# Reshaping a minibinder against nicotinamide riboside kinase 1

An isoleucine on a helix of nicotinamide riboside kinase 1 offers a branched, nonpolar knob, and a 66-residue minibinder gathers its side chains around it. All structures and changes in binding here come from computation, not experiment.

Target sequence: MRQIIIGIGGVTNGGKTTLANKVYEHIPNTFIISQDKYFKDESLVAVDSSGFKQYDVIDALDMDSMMLDIESWRKDPRSFLKIHELKNPPNFKDSTEVRDDVYILIIEGFLLFNYKPLNDLFDRRYYLQVPYEVCKKRRCTRVYVPPDPPGYFDGHVWPMYVKNRKEMEATVSALIYLDGTKMRDELFSIVHEEIMIEIQKLAGKTLEND

Starting binder: MSREERRLVREMRRESRRRGLSRAQTEEVVGEAFRLLREFKGGASVLDAMGSYFREVLLPQWRRRR

Predicted starting complex, target first:
Amino acid sequence: MRQIIIGIGGVTNGGKTTLANKVYEHIPNTFIISQDKYFKDESLVAVDSSGFKQYDVIDALDMDSMMLDIESWRKDPRSFLKIHELKNPPNFKDSTEVRDDVYILIIEGFLLFNYKPLNDLFDRRYYLQVPYEVCKKRRCTRVYVPPDPPGYFDGHVWPMYVKNRKEMEATVSALIYLDGTKMRDELFSIVHEEIMIEIQKLAGKTLEND
Amino acid sequence: MSREERRLVREMRRESRRRGLSRAQTEEVVGEAFRLLREFKGGASVLDAMGSYFREVLLPQWRRRR
């Protein structure tokens, strides 16, 4: 089975989940793994001297569990999709021209490329950015449970984003930066076209090996 | 077997008995689910999916064979 692994990373509230969902809706044999599903229990998250829970760090995530799910998909993506089909039904079920030999995993999260075992798996790496004021405004309009304590964005969320981005940029190559202030359809069109090119490359390699 | 896998297996047994399966029937259908789980060796997403798959696919199919 041929496989493509796409990373959609970047700033919190930058549009990662929306972009991942649009790709999933338009490309067959696609699955999304979302990093925010792997946060450790609140009792295991460190607290700094200001009382801020340290969620925006690798240590707050059960990356071992996330890697196990990714490896399960890599081993047998067809069977992986089958056991997930109740909550993730196929988008192109009626298409008779589904590419049965190409499977696409979209991994979206805010700390993907800083984690070497995961970063080594990506065929393409997208990084969404928005300006500080846009990110802060978007975070203020989103409902969190429990809500952010006063000063959390400026005391933890944004500083950690800046730190994590700087570390990533020093060590990771082949990042494709996306302007997260662009319209959702525009961002989708860019990513969709590039994924379709990757799919065509795999089809070309198959013909050459015959 | 991991702690999370043992917890899932216990939940599967409980669900089977709640639906009226005997002890022997329960071990047969749970055994099928566990073989699939061991084949995948997954994390939180696989475990959650296997629980749903057991309740909505494996149990109903197993009962129809009866």
């Amino acid at each position: 089975m041929r496989q493509i692994i796409i990373g959609i990373g970047g700033v919190t509230n930058g549009g990662k989940t929306t972009l991942a969902n649009k790709v999933y809706e338009h490309i067959p044999n696609t699955f999304i793994i979302s990093q925010d599903k792997y946060f450790k229990d609140e009792s295991l998250v460190a607290v700094d001297s200001s009382g801020f829970k340290q969620y925006d760090v690798i240590d707050a995530l059960d990356m071992d569990s996330m890697m196990l799910d990714i490896e399960s998909w890599r081993k047998d993506p067809r069977s992986f999709l089958k056991i997930h089909e109740l909550k993730n039904p196929p988008n192109f079920k009626d298409s008779t021209e589904v590419r049965d030999d190409v499977y696409i995993l979209i991994i979206e999260g805010f700390l993907l490329f800083n984690y070497k075992p995961l970063n080594d798996l990506f065929d393409r790496r997208y990084y969404l950015q928005v300006p500080y004021e846009v990110c802060k405004k978007r975070r203020c309009t989103r409902v969190y449970v429990p809500p952010d304590p006063p000063g959390y964005f400026d005391g933890h969320v944004w500083p950690m984003y800046v730190k994590n981005r700087k570390e990533m940029e020093a060590t990771v190559s082949a990042l494709i930066y996306l302007d997260g202030t662009k319209m959702r359809d525009e961002l989708f069109s860019i990513v969709h076209e590039e994924i379709m090119i990757e799919i065509q490359k795999l089809a070309g390699k198959t013909l050459e090996n015959d | 077997m991991s702690r999370e896998e043992r917890r899932l297996v216990r939940e599967m047994r409980r669900e089977s008995r709640r639906r009226g399966l005997s002890r022997a029937q329960t071990e047969e259908v749970v055994g099928e689910a566990f073989r699939l789980l061991r084949e995948f060796k997954g994390g939180a997403s696989v475990l959650d999916a296997m629980g749903s798959y057991f309740r909505e696919v494996l149990l109903p199919q197993w009962r129809r064979r009866r």

The isoleucine is target I83, covered by binder F40, A49, M50 and Y53. Nearby, target D69 hydrogen-bonds to the binder backbone from G43 to V46, where a loop enters helix 3. Each trial modifies the parent sequence, the best design so far.

## Trial 1: F40K

The replacement F40K is predicted to bind far worse. In the binder's loop, F40 rests against target S79 and I83 and makes a backbone hydrogen bond with target S72. The variant has no reliable placement, plausibly because charged, flexible lysine substitutes poorly for a flat, nonpolar ring.

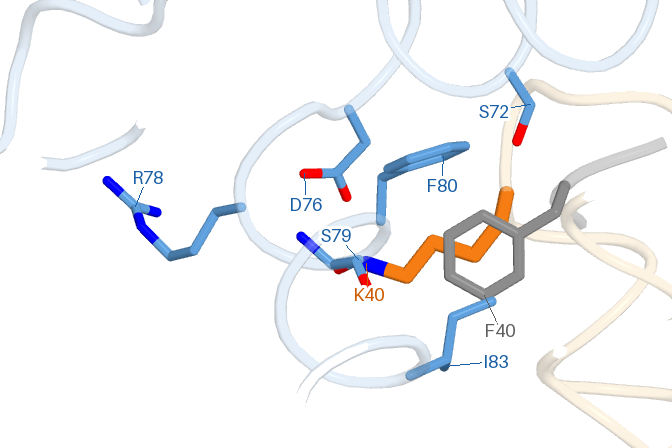
F40K overlaid on the parent's pose, with the old side chain gray, the new one orange and target S72, D76, R78, S79, F80 and I83 blue. Each close-up shows one of several predicted models, with close polar atoms joined by dashes; a bond that most other predictions lack is treated as absent in the text.

## Trial 2: M50V and Q61E

With M50V and Q61E in helix 3, the design is predicted to bind better and becomes the parent sequence. Valine only grazes target I83, where methionine packed against it, while binder Y53 gains contact with target L86. Neither side chain at binder position 61 touches the target steadily. The new packing may help, but neither replacement can be credited alone.

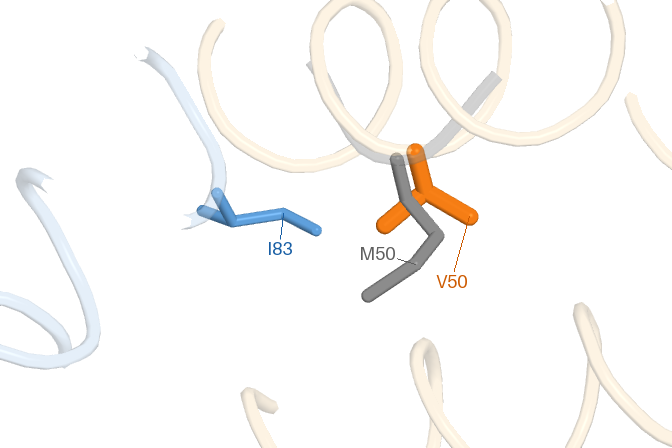
M50V beside target I83.

## Trial 3: V46L and Y53I

Together, V46L and Y53I make predicted binding far worse. In the parent sequence, V46 meets target F80 and bonds through its backbone to target D69, while Y53 lies against target L86. Both replacements are nonpolar, yet no dependable complex emerges, suggesting that shape matters at one or both positions.

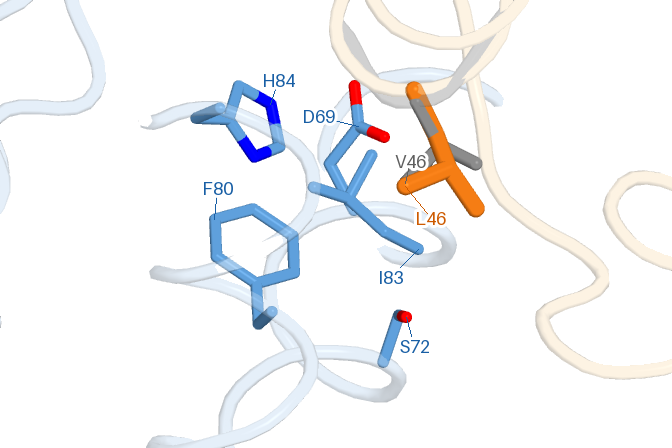
V46L with target D69, S72, F80, I83 and H84.

## Trial 4: F40W

A binder carrying F40W is predicted to bind much worse. Tryptophan is aromatic too, but the model cannot place this variant with confidence. Its larger rings may not fit where phenylalanine meets target S79 and I83.

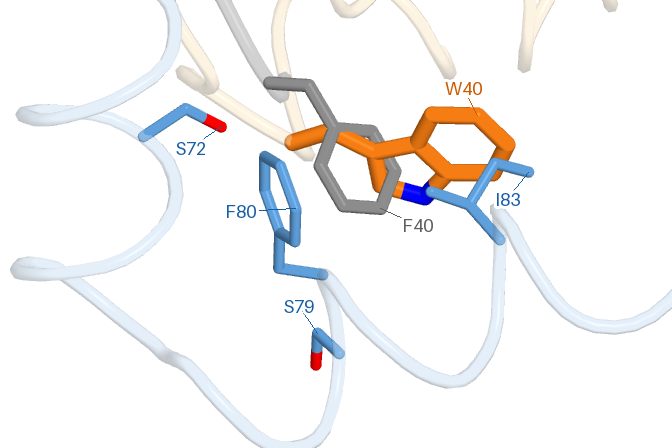
F40W on the parent's pose, with target S72, S79, F80 and I83.

## Trial 5: F40K and S52Y

Pairing F40K with S52Y gives far worse predicted binding. Binder S52, in helix 3, only brushes target L86 and K87, and the variant has no clear pose. F40K alone is already damaging, and tyrosine does not rescue it.

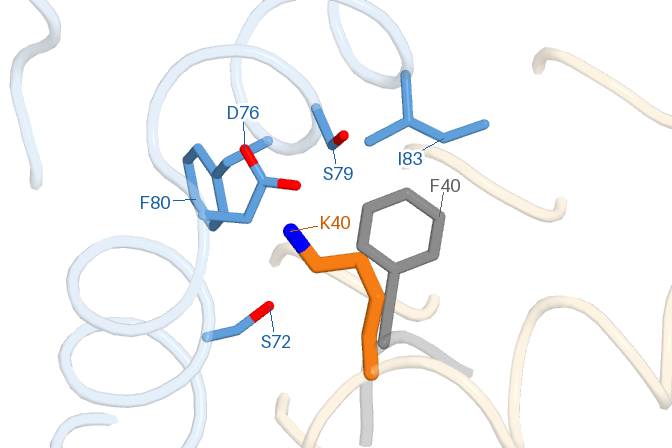
F40K on the parent's pose, with target S72, D76, S79, F80 and I83.

## Trial 6: G43S

G43S is predicted to bind far worse than the parent sequence. The loop glycine makes a backbone hydrogen bond to target D69, whereas the variant's placement is uncertain. Serine could make the same bond, so the contacts leave this result unexplained.

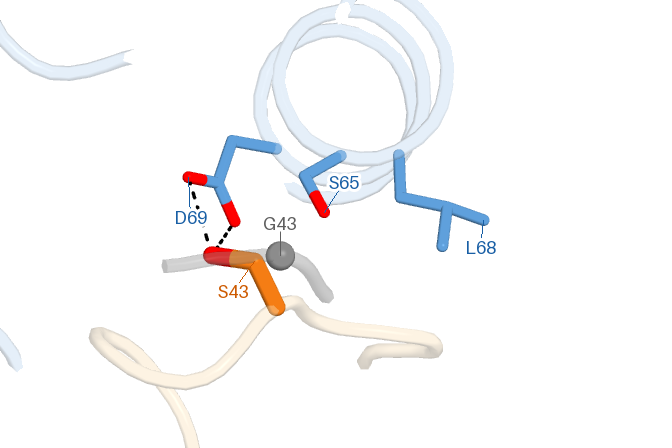
G43S near target S65, L68 and D69.

## Trial 7: A49K

Predicted binding becomes much worse with A49K. The alanine methyl on helix 3 nestles against target I83 and H84. A long, charged lysine probably lacks room there, which would explain why no convincing pose remains.

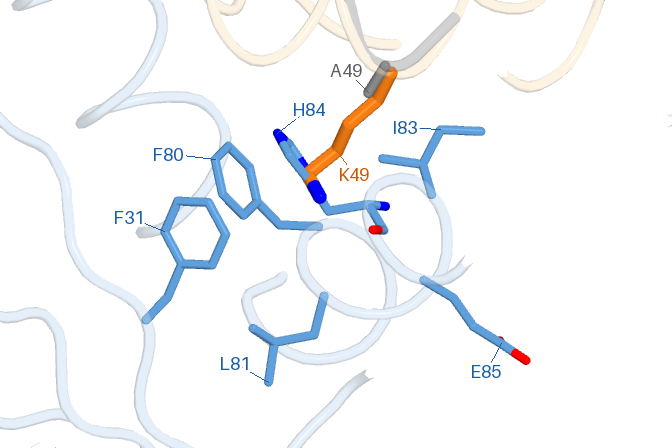
A49K on the parent's pose, with target F31, F80, L81, I83, H84 and E85.

## Trial 8: F40I and V50A

The combination of F40I and V50A is predicted to bind far worse. Both binder positions face target I83, F40 closely and V50 lightly, and the variant lacks a reliable pose. Losing the ring and shortening the valine may thin this nonpolar cover, though their effects cannot be separated.

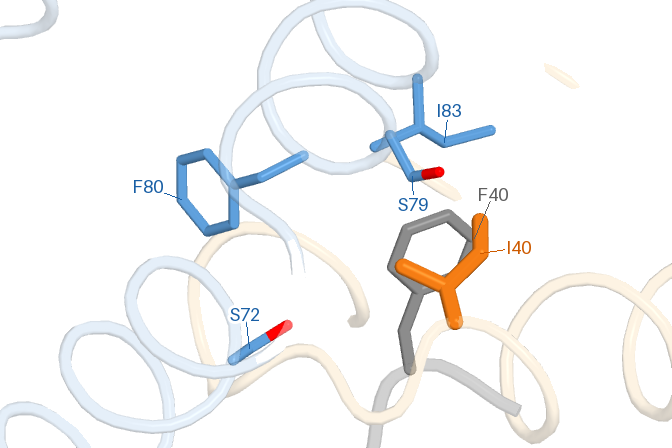
F40I on the parent's pose, with target S72, S79, F80 and I83.

## Trial 9: K41I, A44R and V46F

K41I, A44R and V46F yield a design predicted to bind much worse. Beforehand, binder K41 skims target L68, A44 touches target Y38 and forms backbone bonds with S65 and D69, and binder V46 contacts target F80. Afterward, no pose is trustworthy. Added bulk may crowd the start of helix 3.

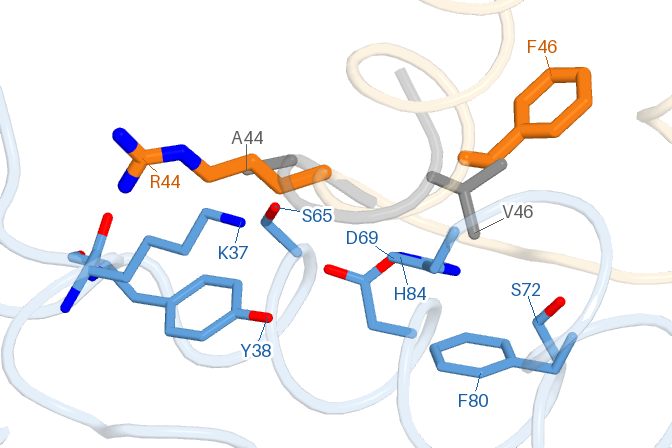
A44R and V46F on the parent's pose, with target K37, Y38, S65, D69, S72, F80 and H84.

## Trial 10: L47P

With L47P, the binder is predicted to bind far worse. L47 has no lasting target contact, yet the complex becomes uncertain. Proline lacks an amide hydrogen and restricts the backbone, so it may distort helix 3 or its packing within the binder.

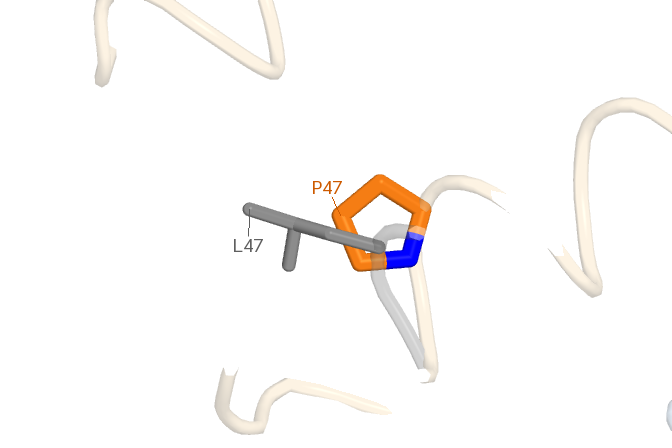
L47P, with no target residue near enough to draw.

## Trial 11: F40Y, G42I and D48E

Combining F40Y, G42I and D48E leaves predicted binding far worse. In the parent sequence, F40 covers target I83, G42 lightly touches target L68, D69 and S72, and D48 forms a salt bridge with target K87. No clear pose survives. An added hydroxyl, a bulkier loop or a longer acid could each be responsible.

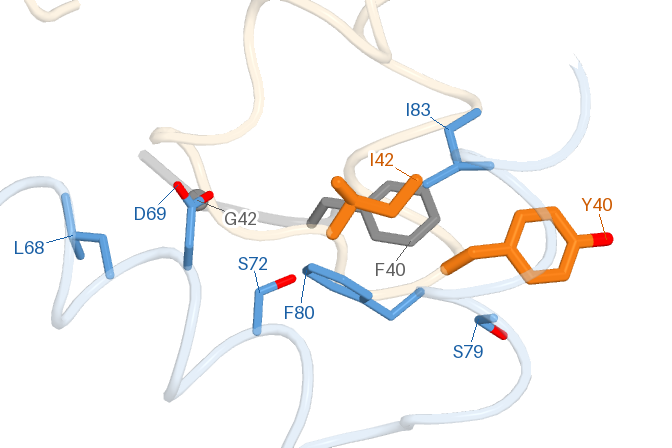
F40Y and G42I on the parent's pose, with target L68, D69, S72, S79, F80 and I83.

## Trial 12: A44Y

A44Y is predicted to bind better, and it joins M50V and Q61E in the parent sequence. At the start of helix 3, tyrosine keeps alanine's contact with target Y38 and its backbone bonds to S65 and D69. It adds packing against target D62 and S65 and a hydrogen bond to D62. A ring with a polar tip seems to suit this partly polar patch.

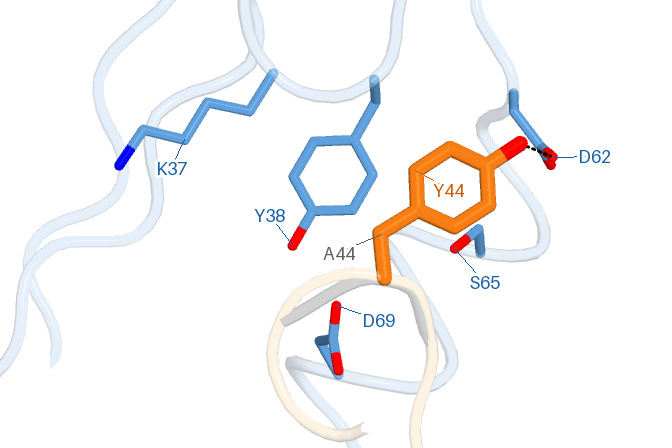
A44Y with target K37, Y38, D62, S65 and D69.

## Trial 13: G43S

On the updated parent sequence, G43S is predicted to bind far worse. Glycine still bonds to target D69 through its backbone, and the serine variant again has no dependable pose. With binder Y44 alongside, the loop may rely on glycine's flexibility, but the contacts do not establish this.

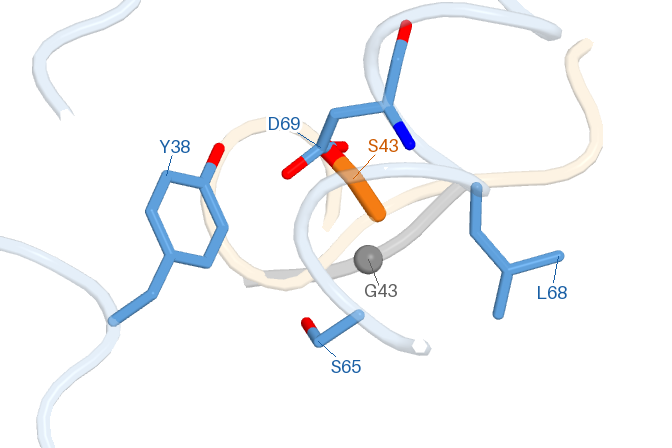
G43S on the parent's pose, with target Y38, S65, L68 and D69.

## Trial 14: Y44D and V46Y

The replacements Y44D and V46Y make predicted binding much worse. They remove the ring lying against target Y38, D62 and S65 and enlarge the side chain facing target F80, leaving the placement unresolved. Repulsion from target D62 and D69, or crowding at F80, could account for this.

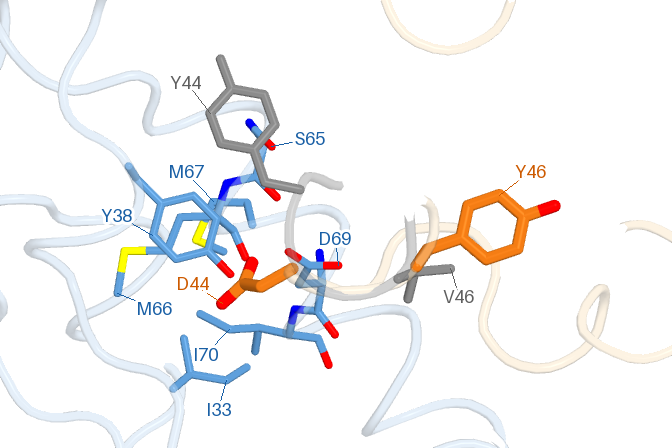
Y44D and V46Y on the parent's pose, with target I33, Y38, S65, M66, M67, D69 and I70.

## Trial 15: G43Y and A49V

A design with G43Y and A49V is predicted to bind far worse. Binder G43 sits by target D69, and binder A49 against target I83 and H84. Enlarging either could hold the surfaces apart, consistent with the lack of a credible pose.

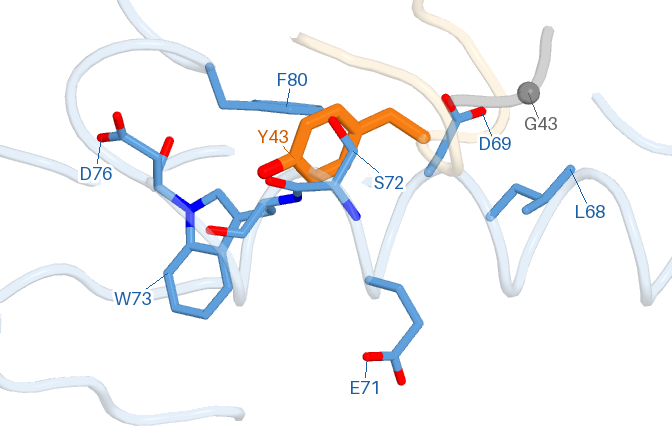
G43Y on the parent's pose, with target L68, D69, E71, S72, W73, D76 and F80.

## Trial 16: G43D, Y44F and S45D

Predicted binding is far worse after G43D, Y44F and S45D. All three parent residues make backbone bonds to target D69, while Y44 also hydrogen-bonds to target D62 and S45 to target H84. The variant cannot be placed reliably. The new acids probably repel D69, and phenylalanine lacks tyrosine's hydroxyl.

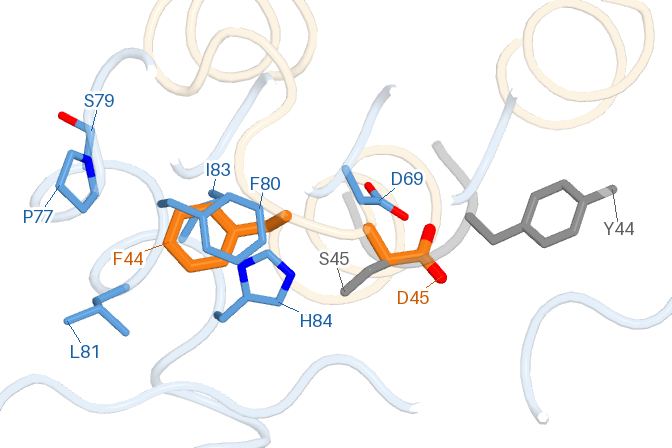
Y44F and S45D on the parent's pose, with target D69, P77, S79, F80, L81, I83 and H84.

## Trial 17: G43S, Y44K and V50M

With G43S, Y44K and V50M, the design is predicted to bind better and becomes the parent sequence. Binder S43 hydrogen-bonds to target D69 in place of glycine's backbone bond. K44 keeps only the backbone bond to D69, and the restored M50 lies against target I83, as valine does in the preceding design.

Elsewhere, binder L36 gains contact with target I83, and binder E39 with target K75, though E39 also approaches the like-charged target D76. The backbone bonds from binder F40 to target S72 and binder V46 to target D69 disappear, as does binder D48's salt bridge with target K87. Lysine may suit the acidic surroundings, or the interface may shift to accommodate serine. Since G43S alone fares badly, its effect evidently depends on the accompanying replacements.

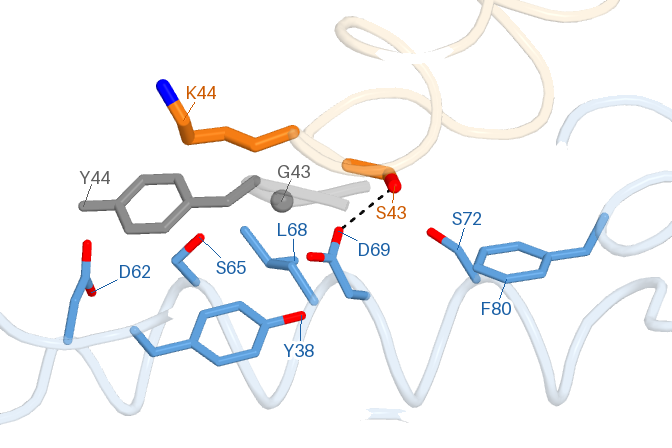
Y44K and G43S with target Y38, D62, S65, L68, D69, S72 and F80.

## The resulting design

The best design comes from trial 17. It differs from the start by G43S, A44K and Q61E and is predicted to bind far better, with a confidently modelled interface.

Final binder: MSREERRLVREMRRESRRRGLSRAQTEEVVGEAFRLLREFKGSKSVLDAMGSYFREVLLPEWRRRR

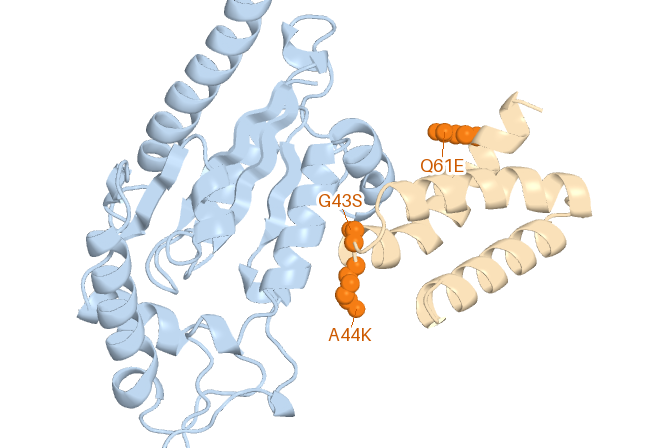
The final complex, with the target pale blue, the binder pale orange and side chains that differ from the start as orange spheres.

## What this target wants

The predictions favor a fitted nonpolar cover over target I83 and F80: phenylalanine at binder position 40, valine at 46 and a small alanine at 49, supported by L36, M50 and Y53. Farther along helix 3, binder E56 and V57 meet target L86, and binder E61 forms a salt bridge with target K82 in the final model.

Around target D69, they favor hydrogen-bond donors at binder positions 43 to 45, with S45 also reaching target H84. Position 43 does best small, as glycine or, alongside K44 and M50, serine. Position 44 accepts tyrosine, or lysine in that same combination.

The predictions argue most directly against lysine or tryptophan at binder position 40, lysine at 49, proline at 47 and G43S on its own. Larger residues at 46 and acids at 43 to 45 also look unfavorable, although they appear only in combined replacements.